User: The target is a bacterial PilT protein domain protein.

Target sequence: MKTYQIIIDTNVFVAALRSKNGASFRLLNLLKEKDARFKINVSTSIVLEYEAVLKREIHRQGKNLSIIDKFIDDLVACANRHQIFYLLRPHLKDADDDFILELAFSCSADYIITYNTKNFIRANAFGVSIMNPKDFLKEIGEI

Starting binder: SKEAERLLNEFKDIIAELLAEGIISKEEYDELLRELEEAARESESAEEQLVSFYKIFKKDKELLAYMARYLVVAFNRVFN

This is the structural model for those sequences.
Amino acid sequence: MKTYQIIIDTNVFVAALRSKNGASFRLLNLLKEKDARFKINVSTSIVLEYEAVLKREIHRQGKNLSIIDKFIDDLVACANRHQIFYLLRPHLKDADDDFILELAFSCSADYIITYNTKNFIRANAFGVSIMNPKDFLKEIGEI
Amino acid sequence: SKEAERLLNEFKDIIAELLAEGIISKEEYDELLRELEEAARESESAEEQLVSFYKIFKKDKELLAYMARYLVVAFNRVFN
Repeated sequence: MKTYQIIIDTNVFVAALRSKNGASFRLLNLLKEKDARFKINVSTSIVLEYEAVLKREIHRQGKNLSIIDKFIDDLVACANRHQIFYLLRPHLKDADDDFILELAFSCSADYIITYNTKNFIRANAFGVSIMNPKDFLKEIGEI
Repeated sequence: SKEAERLLNEFKDIIAELLAEGIISKEEYDELLRELEEAARESESAEEQLVSFYKIFKKDKELLAYMARYLVVAFNRVFN
């Protein structure tokens, strides 16, 4: 059985926090149930973004921030964790805000799951498939 | 092309830095240099060349972790 290596963009988790009726929420539940069809991959950068962005969203909703602390702990516990190294003498212009692509290339991810598919679609040339949550659920036969 | 030549020179500089930092051995450096130069000769575009470079680095997960940032920078320049 193949376990797809995935990266989940922060905006998918934000959508899951805003609505229980959509594909993002369904994907989140599959993740919590440790569905065997896929494995989430994370780096320090993406976990820090998850924490910052999701705490901001929970605060906006008037809810307890500890919900996000527990979510992050559970997520990291079941994720593949990757280090991305940087040389002290950069030879190329720094590409801030592209840590999702950095992670995808470093771990040879099968999928990036995001609502910003346009921003990542050219990465198909590197063997990474870009899908929104609904299309990914279809891809794995959930719907 | 000018972009393809730029890519090759940039990645040659990067693997030289990996050697200088002791991250790769001289033997690994020599093999990577040979593979990058061969990929550059065989590629018909900067895009194809960059994909070939990725495939070379992908063989070694630890190496790929060092190369990921530079692959993204080059990707954004070449594919955008």

All structures and binding outcomes here come from computation, not from experiment.

What happens when the binder takes Asp13 to Thr and Leu18 to Asn?

Model: This variant scores below the starting binder, which remains the working design. Both mutations lie in helix 1. Asp13 only grazes target His91, while Leu18 rests against target Leu87, and neither replacement holds a steady contact. A polar amide is probably a poor substitute for leucine beside that hydrophobic side chain.

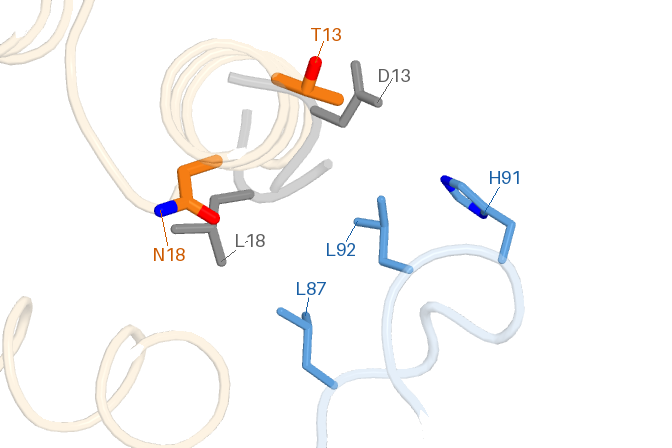
Leu18 to Asn and Asp13 to Thr near target Leu87, His91 and Leu92, with old side chains gray, new ones orange and target residues blue. Only one of the repeated predictions is pictured each time, with dashes for its possible hydrogen bonds; only those that persist from model to model count as bonds in the text.

User: What about Tyr66 to Val with Phe79 to Glu?

Model: Predicted affinity decreases sharply, so neither is kept. In helix 4, Val66 still meets target Phe85 and adds Leu87. Glu79, however, gives up the phenylalanine's packing against target Arg122, Ala125 and Phe126, along with its backbone hydrogen bond to Arg122. Placing a charge on that largely nonpolar patch seems the likelier cause.

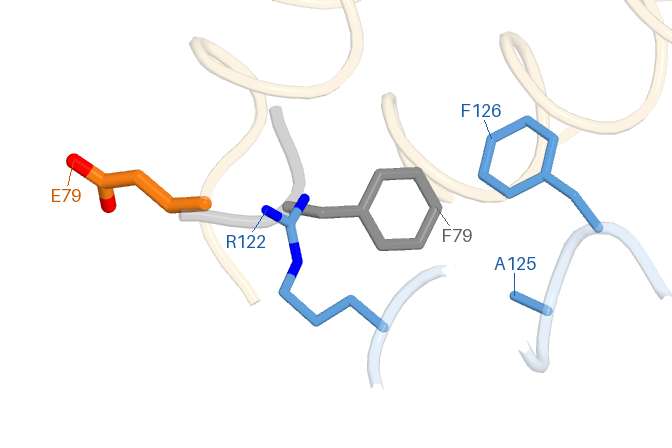
Phe79 to Glu beside target Arg122, Ala125 and Phe126.

User: How do Ile14 to His and Asn76 to His fare?

Model: Computed binding is about level, and the working design stands. His76 hydrogen-bonds to target Asp98 just as asparagine does. His14 loses the isoleucine's contact with target His91, which suggests that this contact is dispensable here.

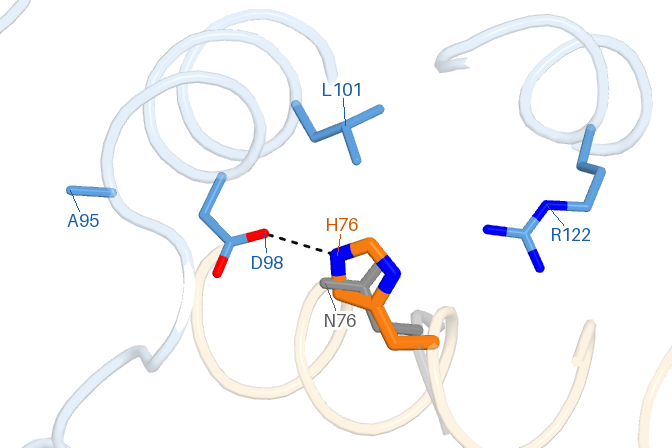
Asn76 to His among target Ala95, Asp98, Leu101 and Arg122.

User: And Tyr54 to Ile with Val73 to Arg?

Model: The calculation strongly disfavors the pair, and it is dropped. In the working design, Tyr54 of helix 3 lies against target Phe105 and Phe126, and Val73 against target Leu92. The variant cannot be placed reliably, so its contacts are unknown. Removing an aromatic ring or pushing a long charged chain toward leucine could each disrupt the fit.

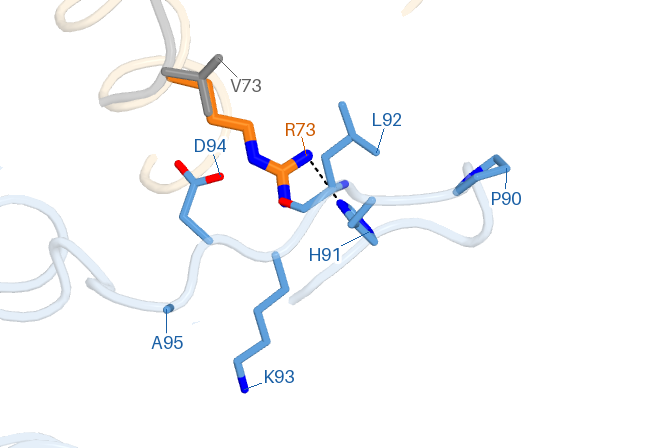
Val73 to Arg beside the target loop from Pro90 to Ala95.

User: What comes of Val72 to Gln and Phe75 to Glu?

Model: Computed binding goes down steeply, and both are discarded. Binder Val72 normally touches target Asp98, Leu101, Glu102 and Phe105, while Phe75 nestles among target Leu101, Phe105, Arg122, Ala123 and Phe126. No dependable bound structure emerges, plausibly because burying polar groups in this mostly hydrophobic site strips them of water without compensation.

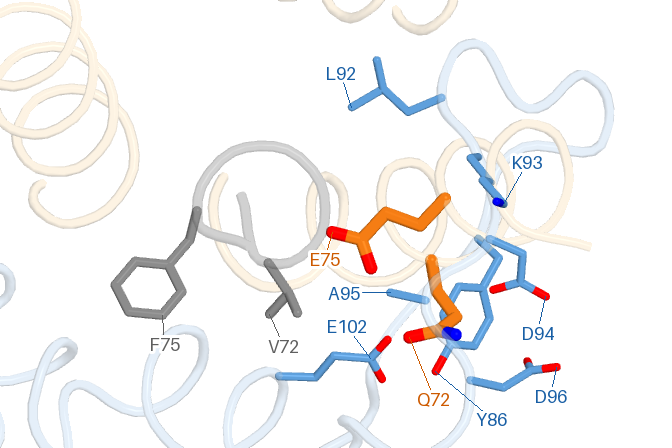
Val72 to Gln and Phe75 to Glu, overlaid on the working design's pose, with target Tyr86, Leu92 through Asp96, and Glu102.

User: Suppose the mutations are Ile14 to Val and Glu17 to Asp?

Model: Predicted affinity hardly moves, so nothing is carried forward. Both shortened side chains leave target His91. Asp17 also loses the salt bridge to target Arg89 but stays against Leu87. That bridge appears to contribute little.

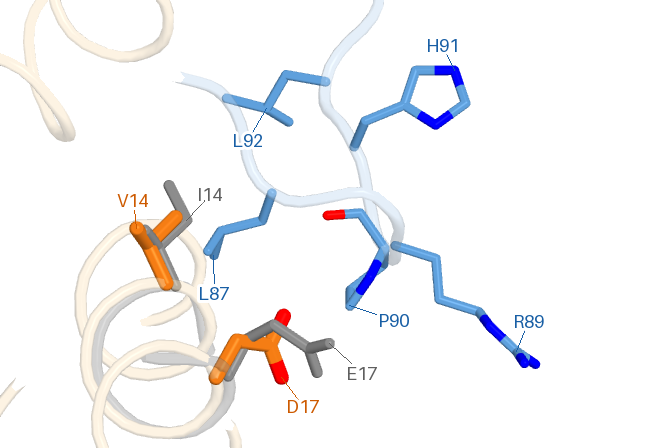
Ile14 to Val and Glu17 to Asp facing target Leu87 and Arg89 through Leu92.

User: What do Tyr70 to Asn and Phe75 to Ile do?

Model: The variant scores below the working design and is set aside. Asn70 maintains the contact with target Leu92. Ile75 still reaches target Phe105, Arg122 and Phe126, but no longer Leu101 or Ala123, so it probably underfills the site. Target Arg122 also loses hydrogen bonds to binder Phe79 and Asn80, while gaining one to Asn76.

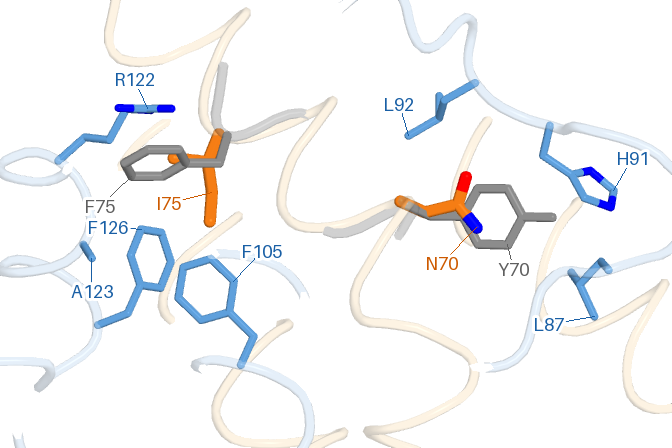
Tyr70 to Asn and Phe75 to Ile with target Leu87, His91, Leu92, Phe105, Arg122, Ala123 and Phe126.

User: How about Leu50 to Ile with Asn76 to Tyr?

Model: Predicted affinity increases, and this becomes the working design. Ile50, in helix 3, touches target Phe126 as leucine does. Tyr76 preserves the hydrogen bond to target Asp98 and adds packing against Asp98 and Leu101. A ring that covers more surface while retaining a polar partner may explain the gain, though the two mutations are not tested separately.

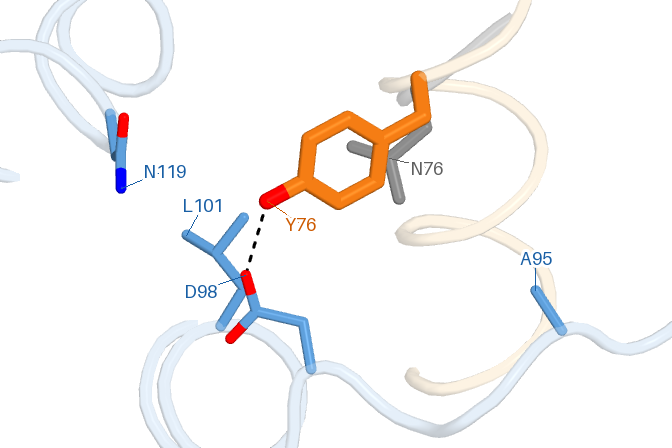
Asn76 to Tyr near target Ala95, Asp98, Leu101 and Asn119.

User: What follows from Leu64 to Trp and Tyr66 to Trp?

Model: The pair scores far below the new working design and is not adopted. Early in helix 4, Leu64 sits against target Phe105 and Ser106, and Tyr66 against target Phe85 and Leu87. Two bulky indoles may crowd these surfaces, but the variant's placement is too uncertain to tell.

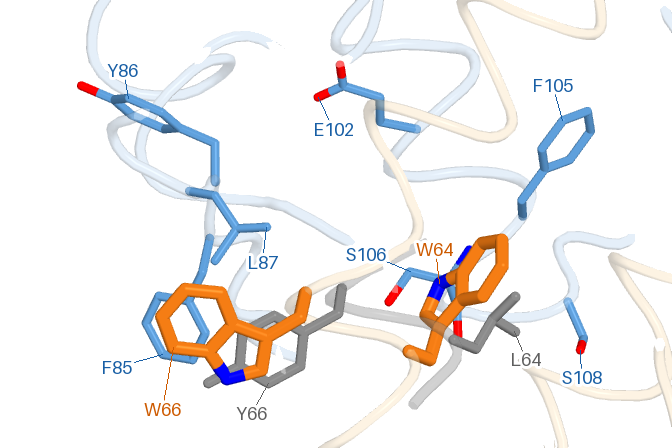
Leu64 to Trp and Tyr66 to Trp with target Phe85 through Leu87, Glu102, Phe105, Ser106 and Ser108.

User: And Asp60 to Asn together with Phe79 to Met?

Model: Computed binding goes up, so both join the working design. Binder residue 60 lies in a loop and has no lasting target contact in either form. Met79 retains the backbone hydrogen bond to target Arg122 and packs against Phe126 alone. Elsewhere, binder Glu47 gains a salt bridge to target Arg122, and binder Phe75 regains contact with target Phe105. Flexible, nonpolar methionine may let its neighbors settle, although its own contacts do not explain the gain.

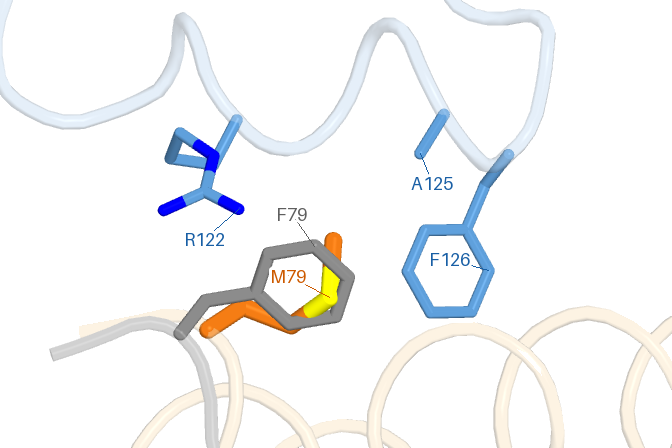
Phe79 to Met beside target Arg122, Ala125 and Phe126.

User: What is the effect of Ile14 to Tyr with Ala65 to Ser?

Model: This variant is disfavored by the calculation, leaving the working design unchanged. Ser65, in helix 4, keeps alanine's packing and backbone hydrogen bond with target Phe85, and adds hydrogen bonds to target Ser106 and the Gln83 backbone. Tyr14 loses the isoleucine's hold on target His91 and Leu92, and binder Glu10 and Tyr70 each shed a contact there too. Loosening along that loop may outweigh the new bonds.

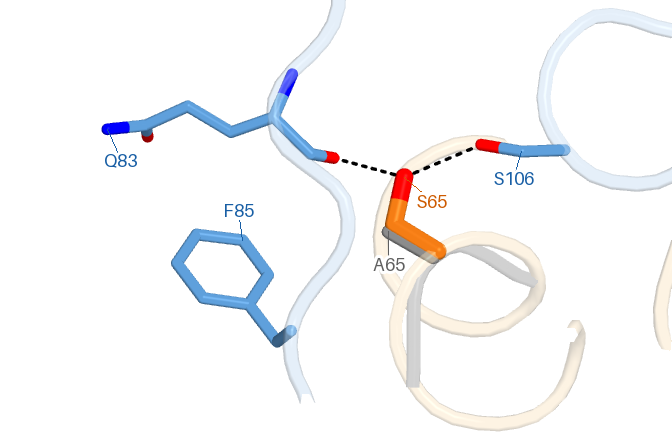
Ala65 to Ser near target Gln83, Phe85 and Ser106.

User: What if Ala65 to Ser comes with Glu17 to Ala?

Model: Predicted affinity decreases greatly, and the pair is rejected. Ser65 makes only the contacts alanine already has with target Phe85. Glu17 lies along target Leu87 and Arg89, whereas Ala17 scarcely reaches Leu87, and binder Ile14 and Tyr70 both slip off target His91. Position 17 may need enough side chain to support this edge of the interface.

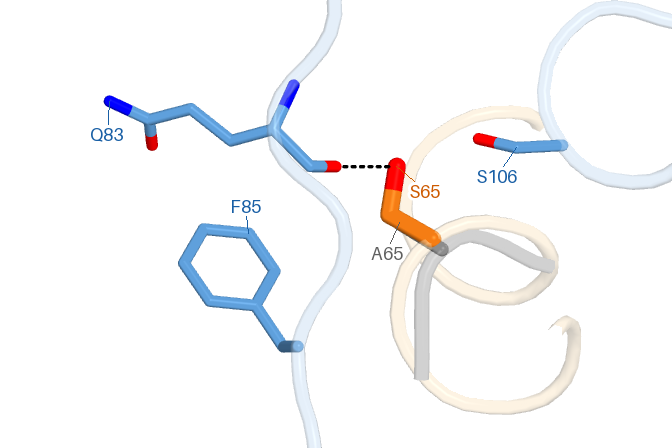
Ala65 to Ser with target Gln83, Phe85 and Ser106.

User: How do Tyr66 to Arg and Ala68 to Glu compare?

Model: They score far below the working design, which stays as it is. Tyr66 ordinarily covers target Phe85 and Leu87, and Ala68 fits against target Glu102 and Ser106. The variant yields no trustworthy arrangement on the target. Glutamate could crowd and repel Glu102, while arginine may suit the hydrophobic pair poorly.

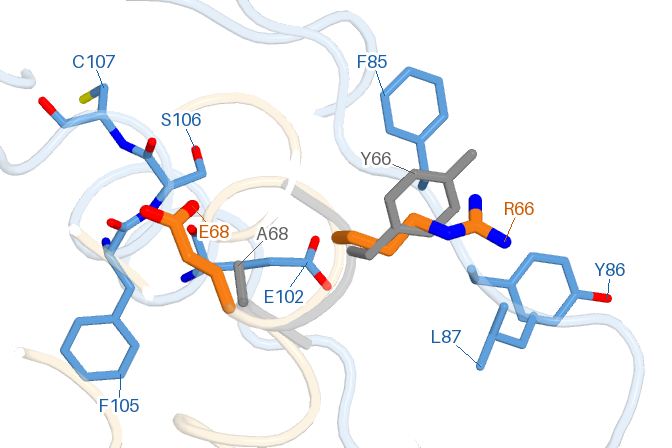
Tyr66 to Arg and Ala68 to Glu, overlaid on the working design's pose, with target Phe85 through Leu87, Glu102, and Phe105 through Cys107.

User: What about Ala65 to Ser with Leu71 to Phe?

Model: The calculation favors this variant, making it the working design. Ser65 holds onto target Phe85 and adds a hydrogen bond to the Gln83 backbone. Phe71, also in helix 4, meets target Phe105 as leucine does, now with an aromatic ring. Binder Ala68 gains packing against Phe105, and binder Tyr54 hydrogen-bonds to that residue's backbone. Since Ser65 also appears in two disfavored variants, a snugger fit around Phe105 is a plausible reason, but neither mutation is isolated.

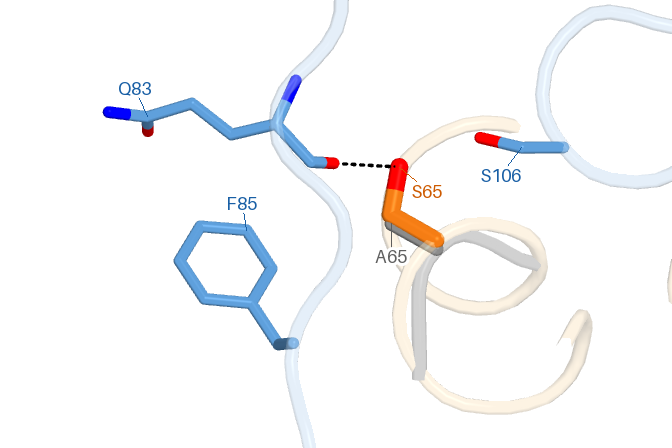
Ala65 to Ser alongside target Gln83, Phe85 and Ser106.

User: And Arg69 to Ala with Tyr76 to Arg?

Model: Computed binding is essentially unchanged, and neither is taken up. Ala69 still touches target Tyr86 but forfeits salt bridges to Asp94, Asp97 and Glu102. Arg76 trades tyrosine's packing and hydrogen bond for a salt bridge to target Asp98, and binder Tyr70 gains a hydrogen bond to the backbone of target Leu88. The gains may offset the losses, or the original bridges may be worth little in competition with water.

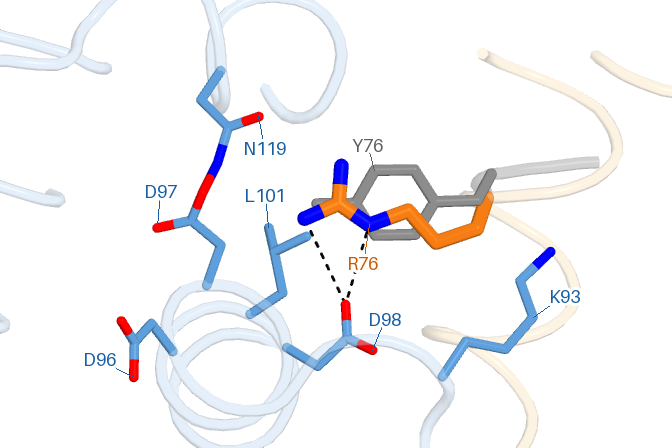
Tyr76 to Arg among target Lys93, Asp96, Asp97, Asp98, Leu101 and Asn119.

User: What happens with Leu18 to Pro and Ala68 to Leu?

Model: Computed binding goes down a long way, so both are left out. Leu68 keeps alanine's contacts with target Glu102, Phe105 and Ser106 and adds Ile84. Pro18 loses target Leu87, and binder Glu10, Ile14 and Glu17 each lose packing, although Glu17 gains a salt bridge to target Arg89. Proline, lacking a backbone hydrogen-bond donor, probably distorts helix 1, and crowding by Leu68 may contribute.

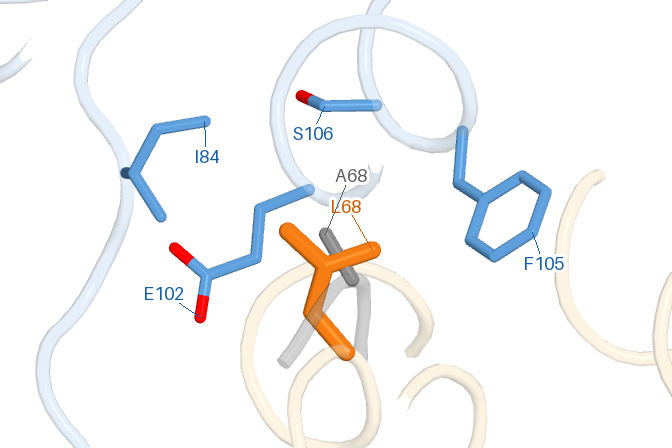
Ala68 to Leu against target Ile84, Glu102, Phe105 and Ser106.

User: Which design is best overall?

Model: The one carrying Leu50 to Ile, Asp60 to Asn, Ala65 to Ser, Leu71 to Phe, Asn76 to Tyr and Phe79 to Met. It scores far above the starting binder, and its interface is predicted with confidence.

Final sequence: SKEAERLLNEFKDIIAELLAEGIISKEEYDELLRELEEAARESESAEEQIVSFYKIFKKNKELLSYMARYFVVAFYRVMN

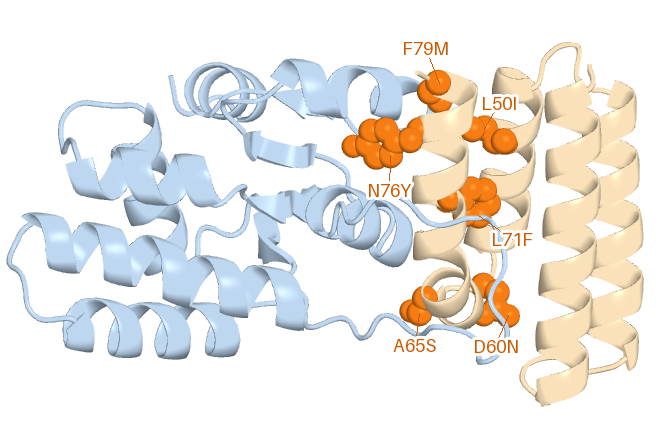
The whole final complex, with the target pale blue, the binder pale orange and side chains that differ from the start as orange spheres.

User: What does this target want from a binder?

Model: The predictions favor a hydrophobic center over target Leu101, Phe105 and Phe126. Binder helix 4 supplies Phe71, Val72, a full aromatic ring at 75 and a nonpolar residue such as methionine at 79, backed by Ile50, Val51 and Tyr54 from helix 3.

Around that center, they favor a small residue at binder position 65, pairing its backbone with target Phe85, and alanine at 68. Position 76 suits a partner for target Asp98, such as tyrosine. Binder Ile14, Glu17, Leu18, Tyr66, Tyr70 and Val73 cover the target loop from Phe85 to Leu92, where packing seems more valuable than a salt bridge.

They disfavor variants with new charges at binder positions 66, 68, 73, 75 or 79, extra bulk at 64, 66 or 68, alanine at 17, or asparagine or proline at 18. Because every variant pairs two mutations, each preference for a single position remains an inference.